Fitting an antibody to the delta subunit of mitochondrial ATP synthase

This site on the delta subunit of the mitochondrial ATP synthase F1 complex mixes two kinds of chemistry. Its strands expose nonpolar side chains, while nearby loops and helices bring hydroxyl groups and charges. An antibody has to cover the nonpolar surface without stripping water from polar groups and leaving them unpaired. All structures and binding effects here are computed rather than measured.

The target sequence: MSLTFASPTEGFYRDAAVTQVDVSTTSGSFGILPSHVPTLQVIKPGVLTVYEGSTSTKYFVSSGAVTVNADSTVQILAEEAHPLDRFDVQAANKQLEEAQQELSGASSEADKASASIAVECAEALVKALH

The starting antibody Fv: VH: QVQLQESGPGLVKPSETLSLTCTVSGFSVSWYIWHWVRQAPGKGLEWLGVIIGEEFKRYNTPFTSRLTISVDTSKNQFSLKLSSVTAADTAVYYCAREDWHGFDHWGQGTLVTVSS VL: EIVLTQSPDFQSVTPKEKVTITCRASQSVSRTLHWYQQKPDQSPKLLIVHASTSLFGIPSRFSGSGSGTDFTLTINSLEAEDAATYYCQQDFMLPYTFGQGTKLEIK

In silico complex, binder last:
Amino acid sequence: MSLTFASPTEGFYRDAAVTQVDVSTTSGSFGILPSHVPTLQVIKPGVLTVYEGSTSTKYFVSSGAVTVNADSTVQILAEEAHPLDRFDVQAANKQLEEAQQELSGASSEADKASASIAVECAEALVKALH
Amino acid sequence: QVQLQESGPGLVKPSETLSLTCTVSGFSVSWYIWHWVRQAPGKGLEWLGVIIGEEFKRYNTPFTSRLTISVDTSKNQFSLKLSSVTAADTAVYYCAREDWHGFDHWGQGTLVTVSS
Amino acid sequence: EIVLTQSPDFQSVTPKEKVTITCRASQSVSRTLHWYQQKPDQSPKLLIVHASTSLFGIPSRFSGSGSGTDFTLTINSLEAEDAATYYCQQDFMLPYTFGQGTKLEIK
Repeated sequence: MSLTFASPTEGFYRDAAVTQVDVSTTSGSFGILPSHVPTLQVIKPGVLTVYEGSTSTKYFVSSGAVTVNADSTVQILAEEAHPLDRFDVQAANKQLEEAQQELSGASSEADKASASIAVECAEALVKALH
Repeated sequence: QVQLQESGPGLVKPSETLSLTCTVSGFSVSWYIWHWVRQAPGKGLEWLGVIIGEEFKRYNTPFTSRLTISVDTSKNQFSLKLSSVTAADTAVYYCAREDWHGFDHWGQGTLVTVSS
Repeated sequence: EIVLTQSPDFQSVTPKEKVTITCRASQSVSRTLHWYQQKPDQSPKLLIVHASTSLFGIPSRFSGSGSGTDFTLTINSLEAEDAATYYCQQDFMLPYTFGQGTKLEIK
């Protein structure tokens, strides 16, 4: 299948021939294969894996969408995406601690909601690195 | 924080094209999932369509021949055009953003009246 | 198309009572069903996602349950500020659809 996968800061794949993509979505975690039919899946924070034959590359994705076009091209647009091997476990744990402090210090309902999302994303990253 | 604001004419004549714009602030329109939803006076919510990036577009079945949703990245906006309108298209029109928590941000809505 | 049917359409309720609103889908939507609250002249506000997960900051008196085709929104001790119209919405597949709404009034 032909994959395009990018974030605002980085393009990872452009019309690239890949075997499969595994992704965490709001409907569950599943693999996307060349004959897959679904049209739209909303990405939740977690690991995205791209398979190219016998090799795979893992990314952390915080938010985004997977779309499948009629010509079987697949597009993944992510708000944030980074190769998983760029993350340091200590830095990820620090990010989680900072998000948790922001949540505990939030006073308005809007600030609490925003901080809770940040905790959710940071927890997913820590889990991905273990 | 992301904010959405609908804008456009509040009055449209029958058979003409209803045109609305949603201005997005706080982040780039190219990297999220954007929706249009409307609500006729005293009625429920009706999903109109979605745009993701610039190329993925899907419209609710009754609107496939009349509705166009598009993005203008230079103005950080996405837009709705509904052709051949009738009085049945009188509604409050909302733009909204979707993430894994659902429609988490809505514009304030803009009333469009279709009348002679 | 997935049709969502809410019940009841309208209910007049006494403060502090328990209120139950149902949403029935014409086919399974798994757990990808959400509940919104809309007060007069306001945009809808998201309350419950994925059938049962309350968003942070939502009063604990709101809870959701269900999976597949039958879903319930419960308000365990109604307060005057809960007078609003409530909508269920599915995003299991396109086109996304809403229920017709349930209007709650305080009396």

Numbering is sequential along each chain. Antibody residues are marked VH or VL, and each trial makes one swap in the running best, which begins as the starting design.

Trial 1 is VH W31Y, in CDR-H1, where the tryptophan lies against target A6, S7, P8 and L77. Predicted affinity is much lower, and the variant has no reliable modelled placement on the target. Tyrosine is still aromatic, but its smaller ring probably covers this mostly nonpolar patch less well.

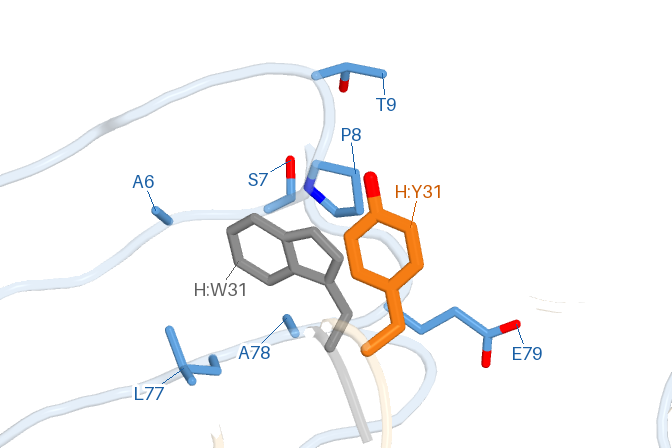
VH W31Y, with the old side chain in gray, the new one in orange, and target residues including A6, S7, P8 and L77 in blue. Only one of the repeated predictions is pictured each time, with dashes for its possible hydrogen bonds; the text goes by what most predictions agree on, which may be fewer bonds.

Trial 2 makes the neighbouring swap, VH Y32N. The tyrosine rests against target E79, a loop residue, and hydrogen bonds to it. The predicted effect is positive, and this variant becomes the running best. The asparagine only grazes E79 in this model, so the contacts do not explain the gain. One possibility is that a small amide crowds the carboxylate less than a ring does.

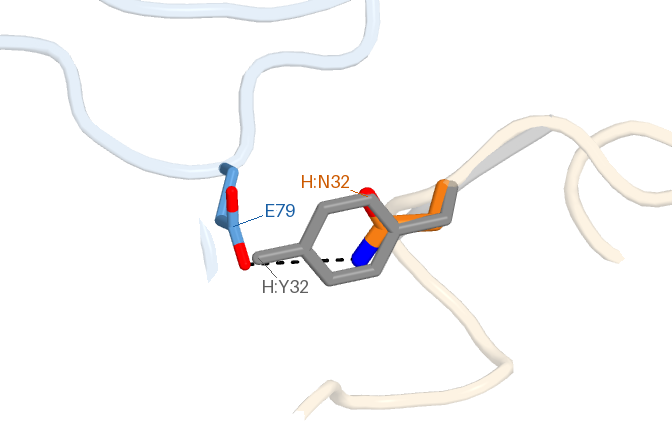
VH Y32N beside target E79.

Trial 3 turns to CDR-H3 with VH W100F. The tryptophan contacts target K44, P45 and S63 in loops and the helical residues I117, E120 and C121, with a hydrogen bond to E120. The swap has a strongly negative predicted effect, and no dependable complex emerges. Phenylalanine is smaller and lacks the indole NH, so lost coverage and a lost hydrogen bond may both contribute.

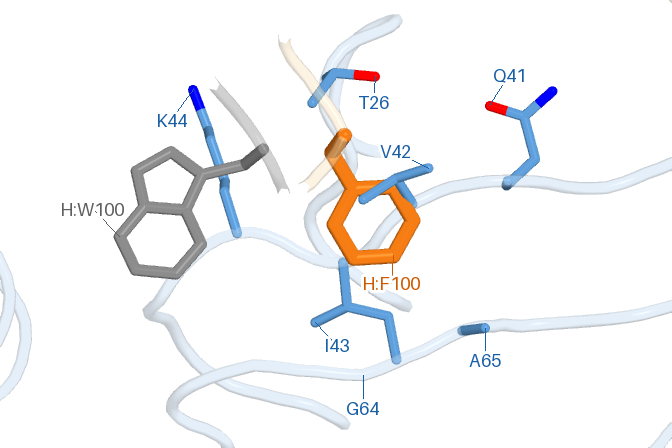
VH W100F among target residues including T26, V42, I43 and K44.

In trial 4, VH R97G removes a CDR-H3 arginine that forms a salt bridge with target E79 in the running best. Predicted affinity ends up far lower, with the binding geometry uncertain. Glycine cannot pair with the charge and may also loosen the base of the loop.

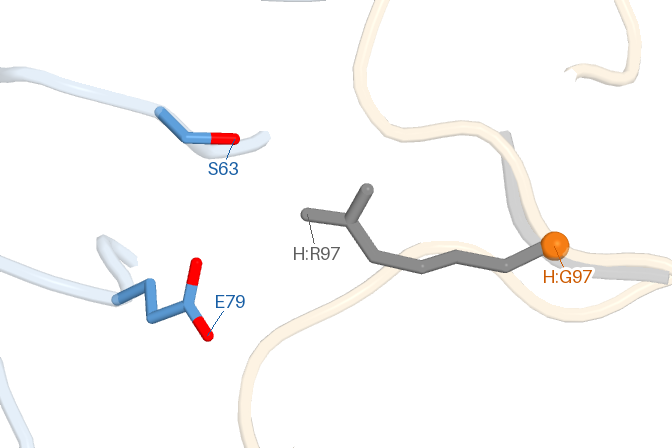
VH R97G with target S63 and E79.

Trial 5, VH D99H, replaces a CDR-H3 aspartate that only brushes target V42 and S63. The predicted effect is large and negative, and the new contacts cannot be assigned with confidence. Such light contact hardly accounts for the result. The aspartate may help shape the loop that presents VH W100, or histidine may be too bulky here.

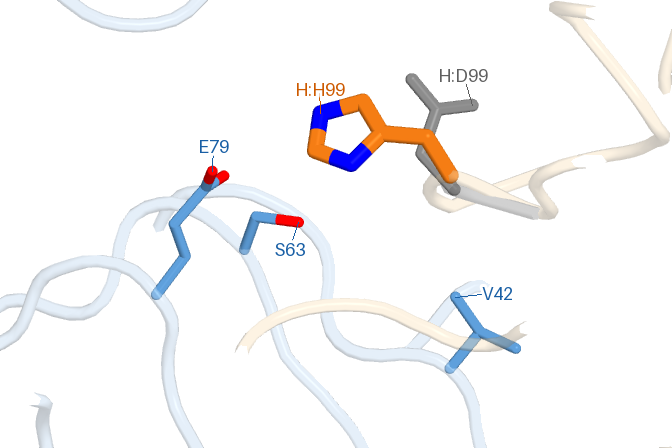
VH D99H near target V42, S63 and E79.

Trial 6 is VH I33N, in CDR-H1. The isoleucine sits against V42 and A65 on the target's strands. This variant has much lower predicted affinity and no well-defined bound arrangement. Asparagine is not very different in size, but its amide probably gives up water without finding a partner among these nonpolar side chains.

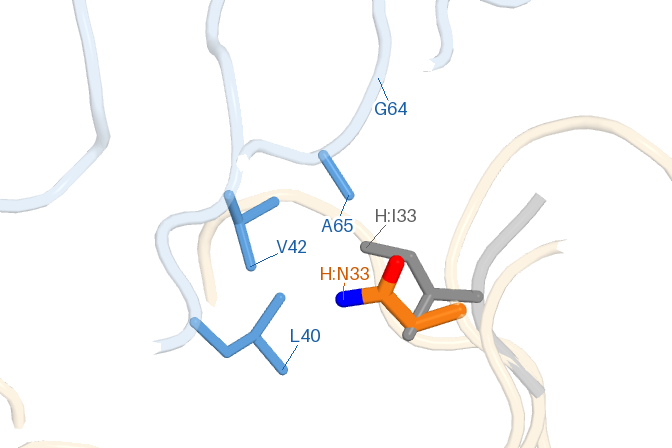
VH I33N with target L40, V42, G64 and A65.

Trial 7, VH W31E, returns to the tryptophan covering target A6, S7, P8 and L77. The predicted effect is strongly negative, leaving no trustworthy model of the complex. Glutamate offers less nonpolar surface, and its charge is likely costly to bury against proline and leucine.

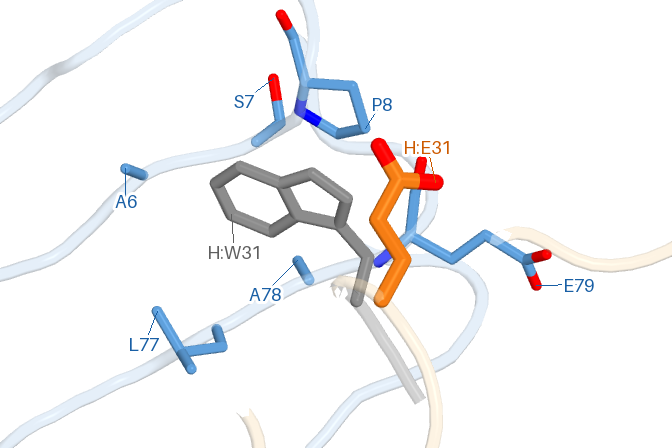
VH W31E with target residues including A6, S7, P8 and L77.

Trial 8, VH W31G, takes the side chain off that same patch altogether. Predicted affinity is far lower, and the antibody's placement is again unresolved. Glycine adds neither bulk nor charge, so the simplest explanation shared with the tyrosine and glutamate variants is the loss of the broad indole surface.

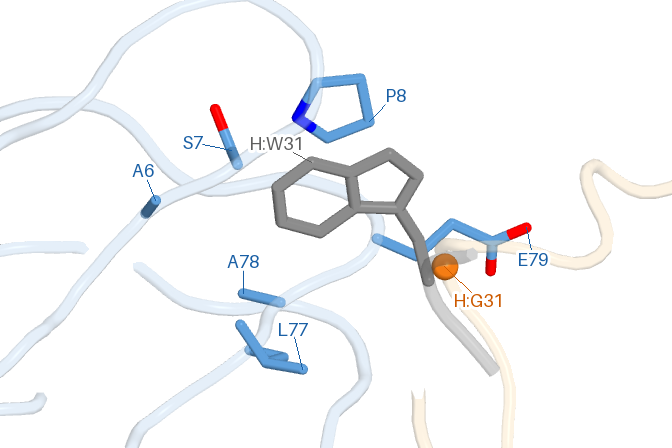
VH W31G with target A6, S7, P8, L77, A78 and E79.

Trial 9 makes VH I52V in CDR-H2, trimming one carbon from an isoleucine that meets target L40 and A65. Predicted affinity is higher, and the swap joins VH Y32N in the running best. Valine keeps the contact with L40 and meets target T67 in place of A65. The shorter side chain may settle more easily against the strands while remaining nonpolar and branched.

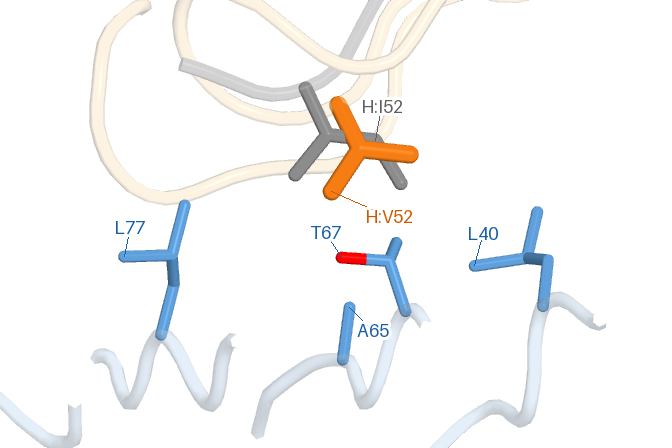
VH I52V with target L40, A65, T67 and L77.

Trial 10, VH G53L, adds a side chain to the adjacent glycine, which lightly touches target L77. The result is a large negative predicted effect. The leucine does press against L77, while VH V52 loses its contact with target L40 and VH V50 gains one. This suggests that the added bulk, or the loss of glycine's backbone freedom, shifts CDR-H2. A new local contact can come at the expense of the wider fit.

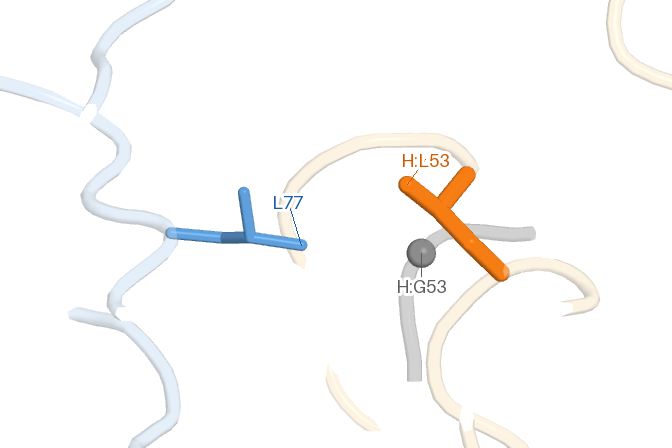
VH G53L beside target L77.

Trial 11 is VH R58H, at a CDR-H2 arginine in glancing contact with target P38 and N69. The predicted effect is positive, so the running best takes on this swap too. Histidine only skims P38, but nearby VH F56 moves its contact from target L40 to P38. The benefit may therefore be indirect, with the shorter side chain letting its aromatic neighbour sit better.

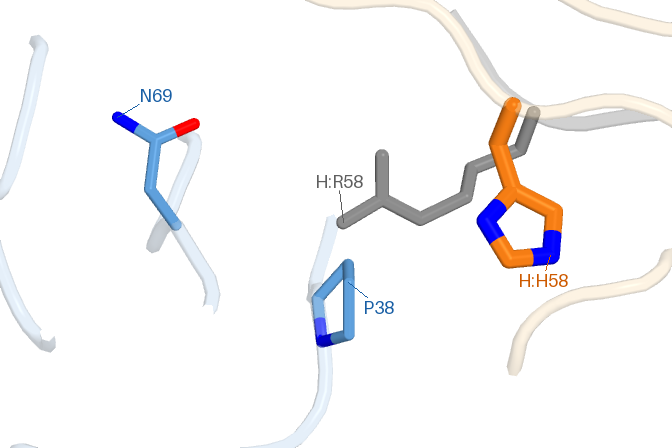
VH R58H near target P38 and N69.

Trial 12 makes VL L94N in CDR-L3. In the running best, this leucine has only faint contact with target P38, T39 and L40. Predicted affinity comes out much lower, without a reliable bound structure. The contacts alone do not explain so large a change, though leucine may shelter the nonpolar edge around L40 in a way that an amide cannot.

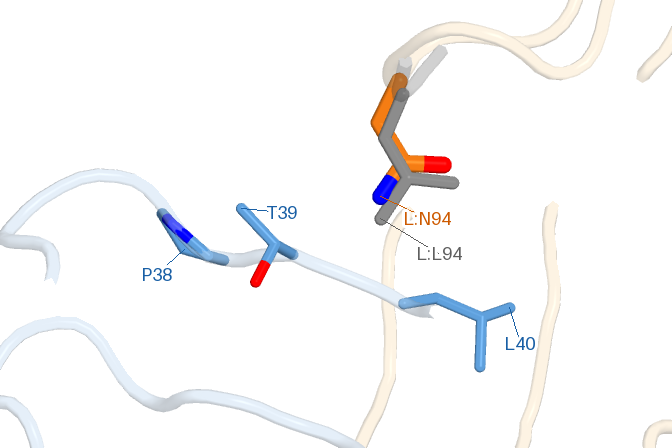
VL L94N with target P38, T39 and L40.

Trial 13 is VH W100T. The tryptophan now nestles among target T26, K44, P45, S63, I117 and E120, still hydrogen bonding to E120. The predicted effect is sharply negative, and the complex cannot be modelled with confidence. Threonine can donate a hydrogen bond but is probably too short to span this region. Together with the phenylalanine variant, this suggests that neither a smaller ring nor a small donor can stand in for the indole.

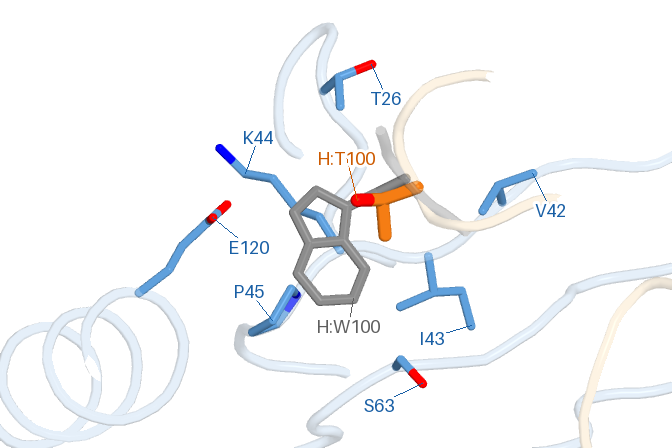
VH W100T among target residues including T26, K44, P45, S63 and E120.

Trial 14, VH S28G, removes a CDR-H1 serine that just reaches target E79. Predicted affinity is essentially unchanged, and the running best keeps its serine. Glycine makes no consistent contact with the target, which suggests that this side chain contributes little.

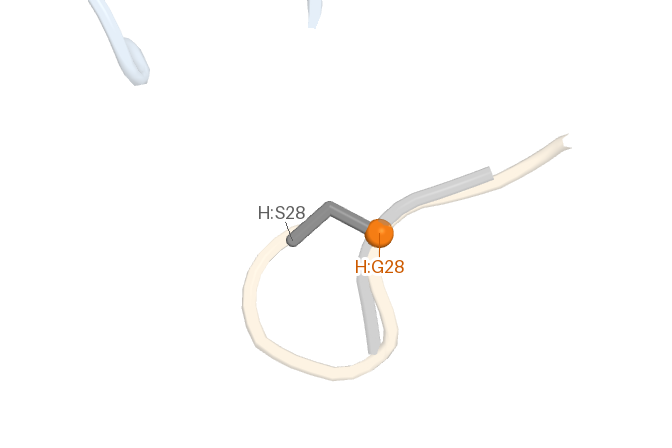
VH S28G, with no target residue close enough to be drawn.

The best design overall carries VH Y32N, I52V and R58H. Its predicted affinity is much higher than that of the start, and its interface is modelled with confidence. In this model, VH N32 forms a hydrogen bond to target E79.

Its sequence: VH: QVQLQESGPGLVKPSETLSLTCTVSGFSVSWNIWHWVRQAPGKGLEWLGVIVGEEFKHYNTPFTSRLTISVDTSKNQFSLKLSSVTAADTAVYYCAREDWHGFDHWGQGTLVTVSS VL: EIVLTQSPDFQSVTPKEKVTITCRASQSVSRTLHWYQQKPDQSPKLLIVHASTSLFGIPSRFSGSGSGTDFTLTINSLEAEDAATYYCQQDFMLPYTFGQGTKLEIK

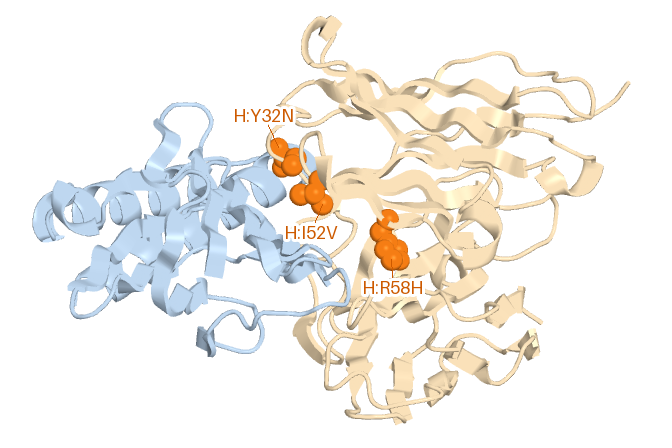
The whole final complex, with the target in pale blue, the antibody in pale orange, and the side chains that differ from the start as orange spheres.

Against this target, the predictions favor an interface built on two tryptophans: VH W31 over target A6, S7, P8 and L77, and VH W100 reaching from target K44 and P45 to I117 and E120. The strand surface at target L40, V42, A65 and T67 suits branched nonpolar side chains, with isoleucine at VH 33 and the smaller valine at VH 52. Around target E79, the favored residues are a small amide at VH 32 and a positively charged arginine at VH 97. Histidine is preferred to arginine at VH 58, near where VH F56 meets target P38 and T67. The modelled interface also includes hydrogen bonds from VH H101 to target E120 and from VL H50 to target T26, along with VL F56 against target K112 and S116, though no trial tests those positions.

The predictions argue against shrinking either tryptophan, putting a polar amide at VH 33 or VL 94, removing the arginine at VH 97, or adding bulk at VH G53. They also favor keeping VH D99, which, like VH G53 and VL L94, appears to matter more than its light contact with the target suggests.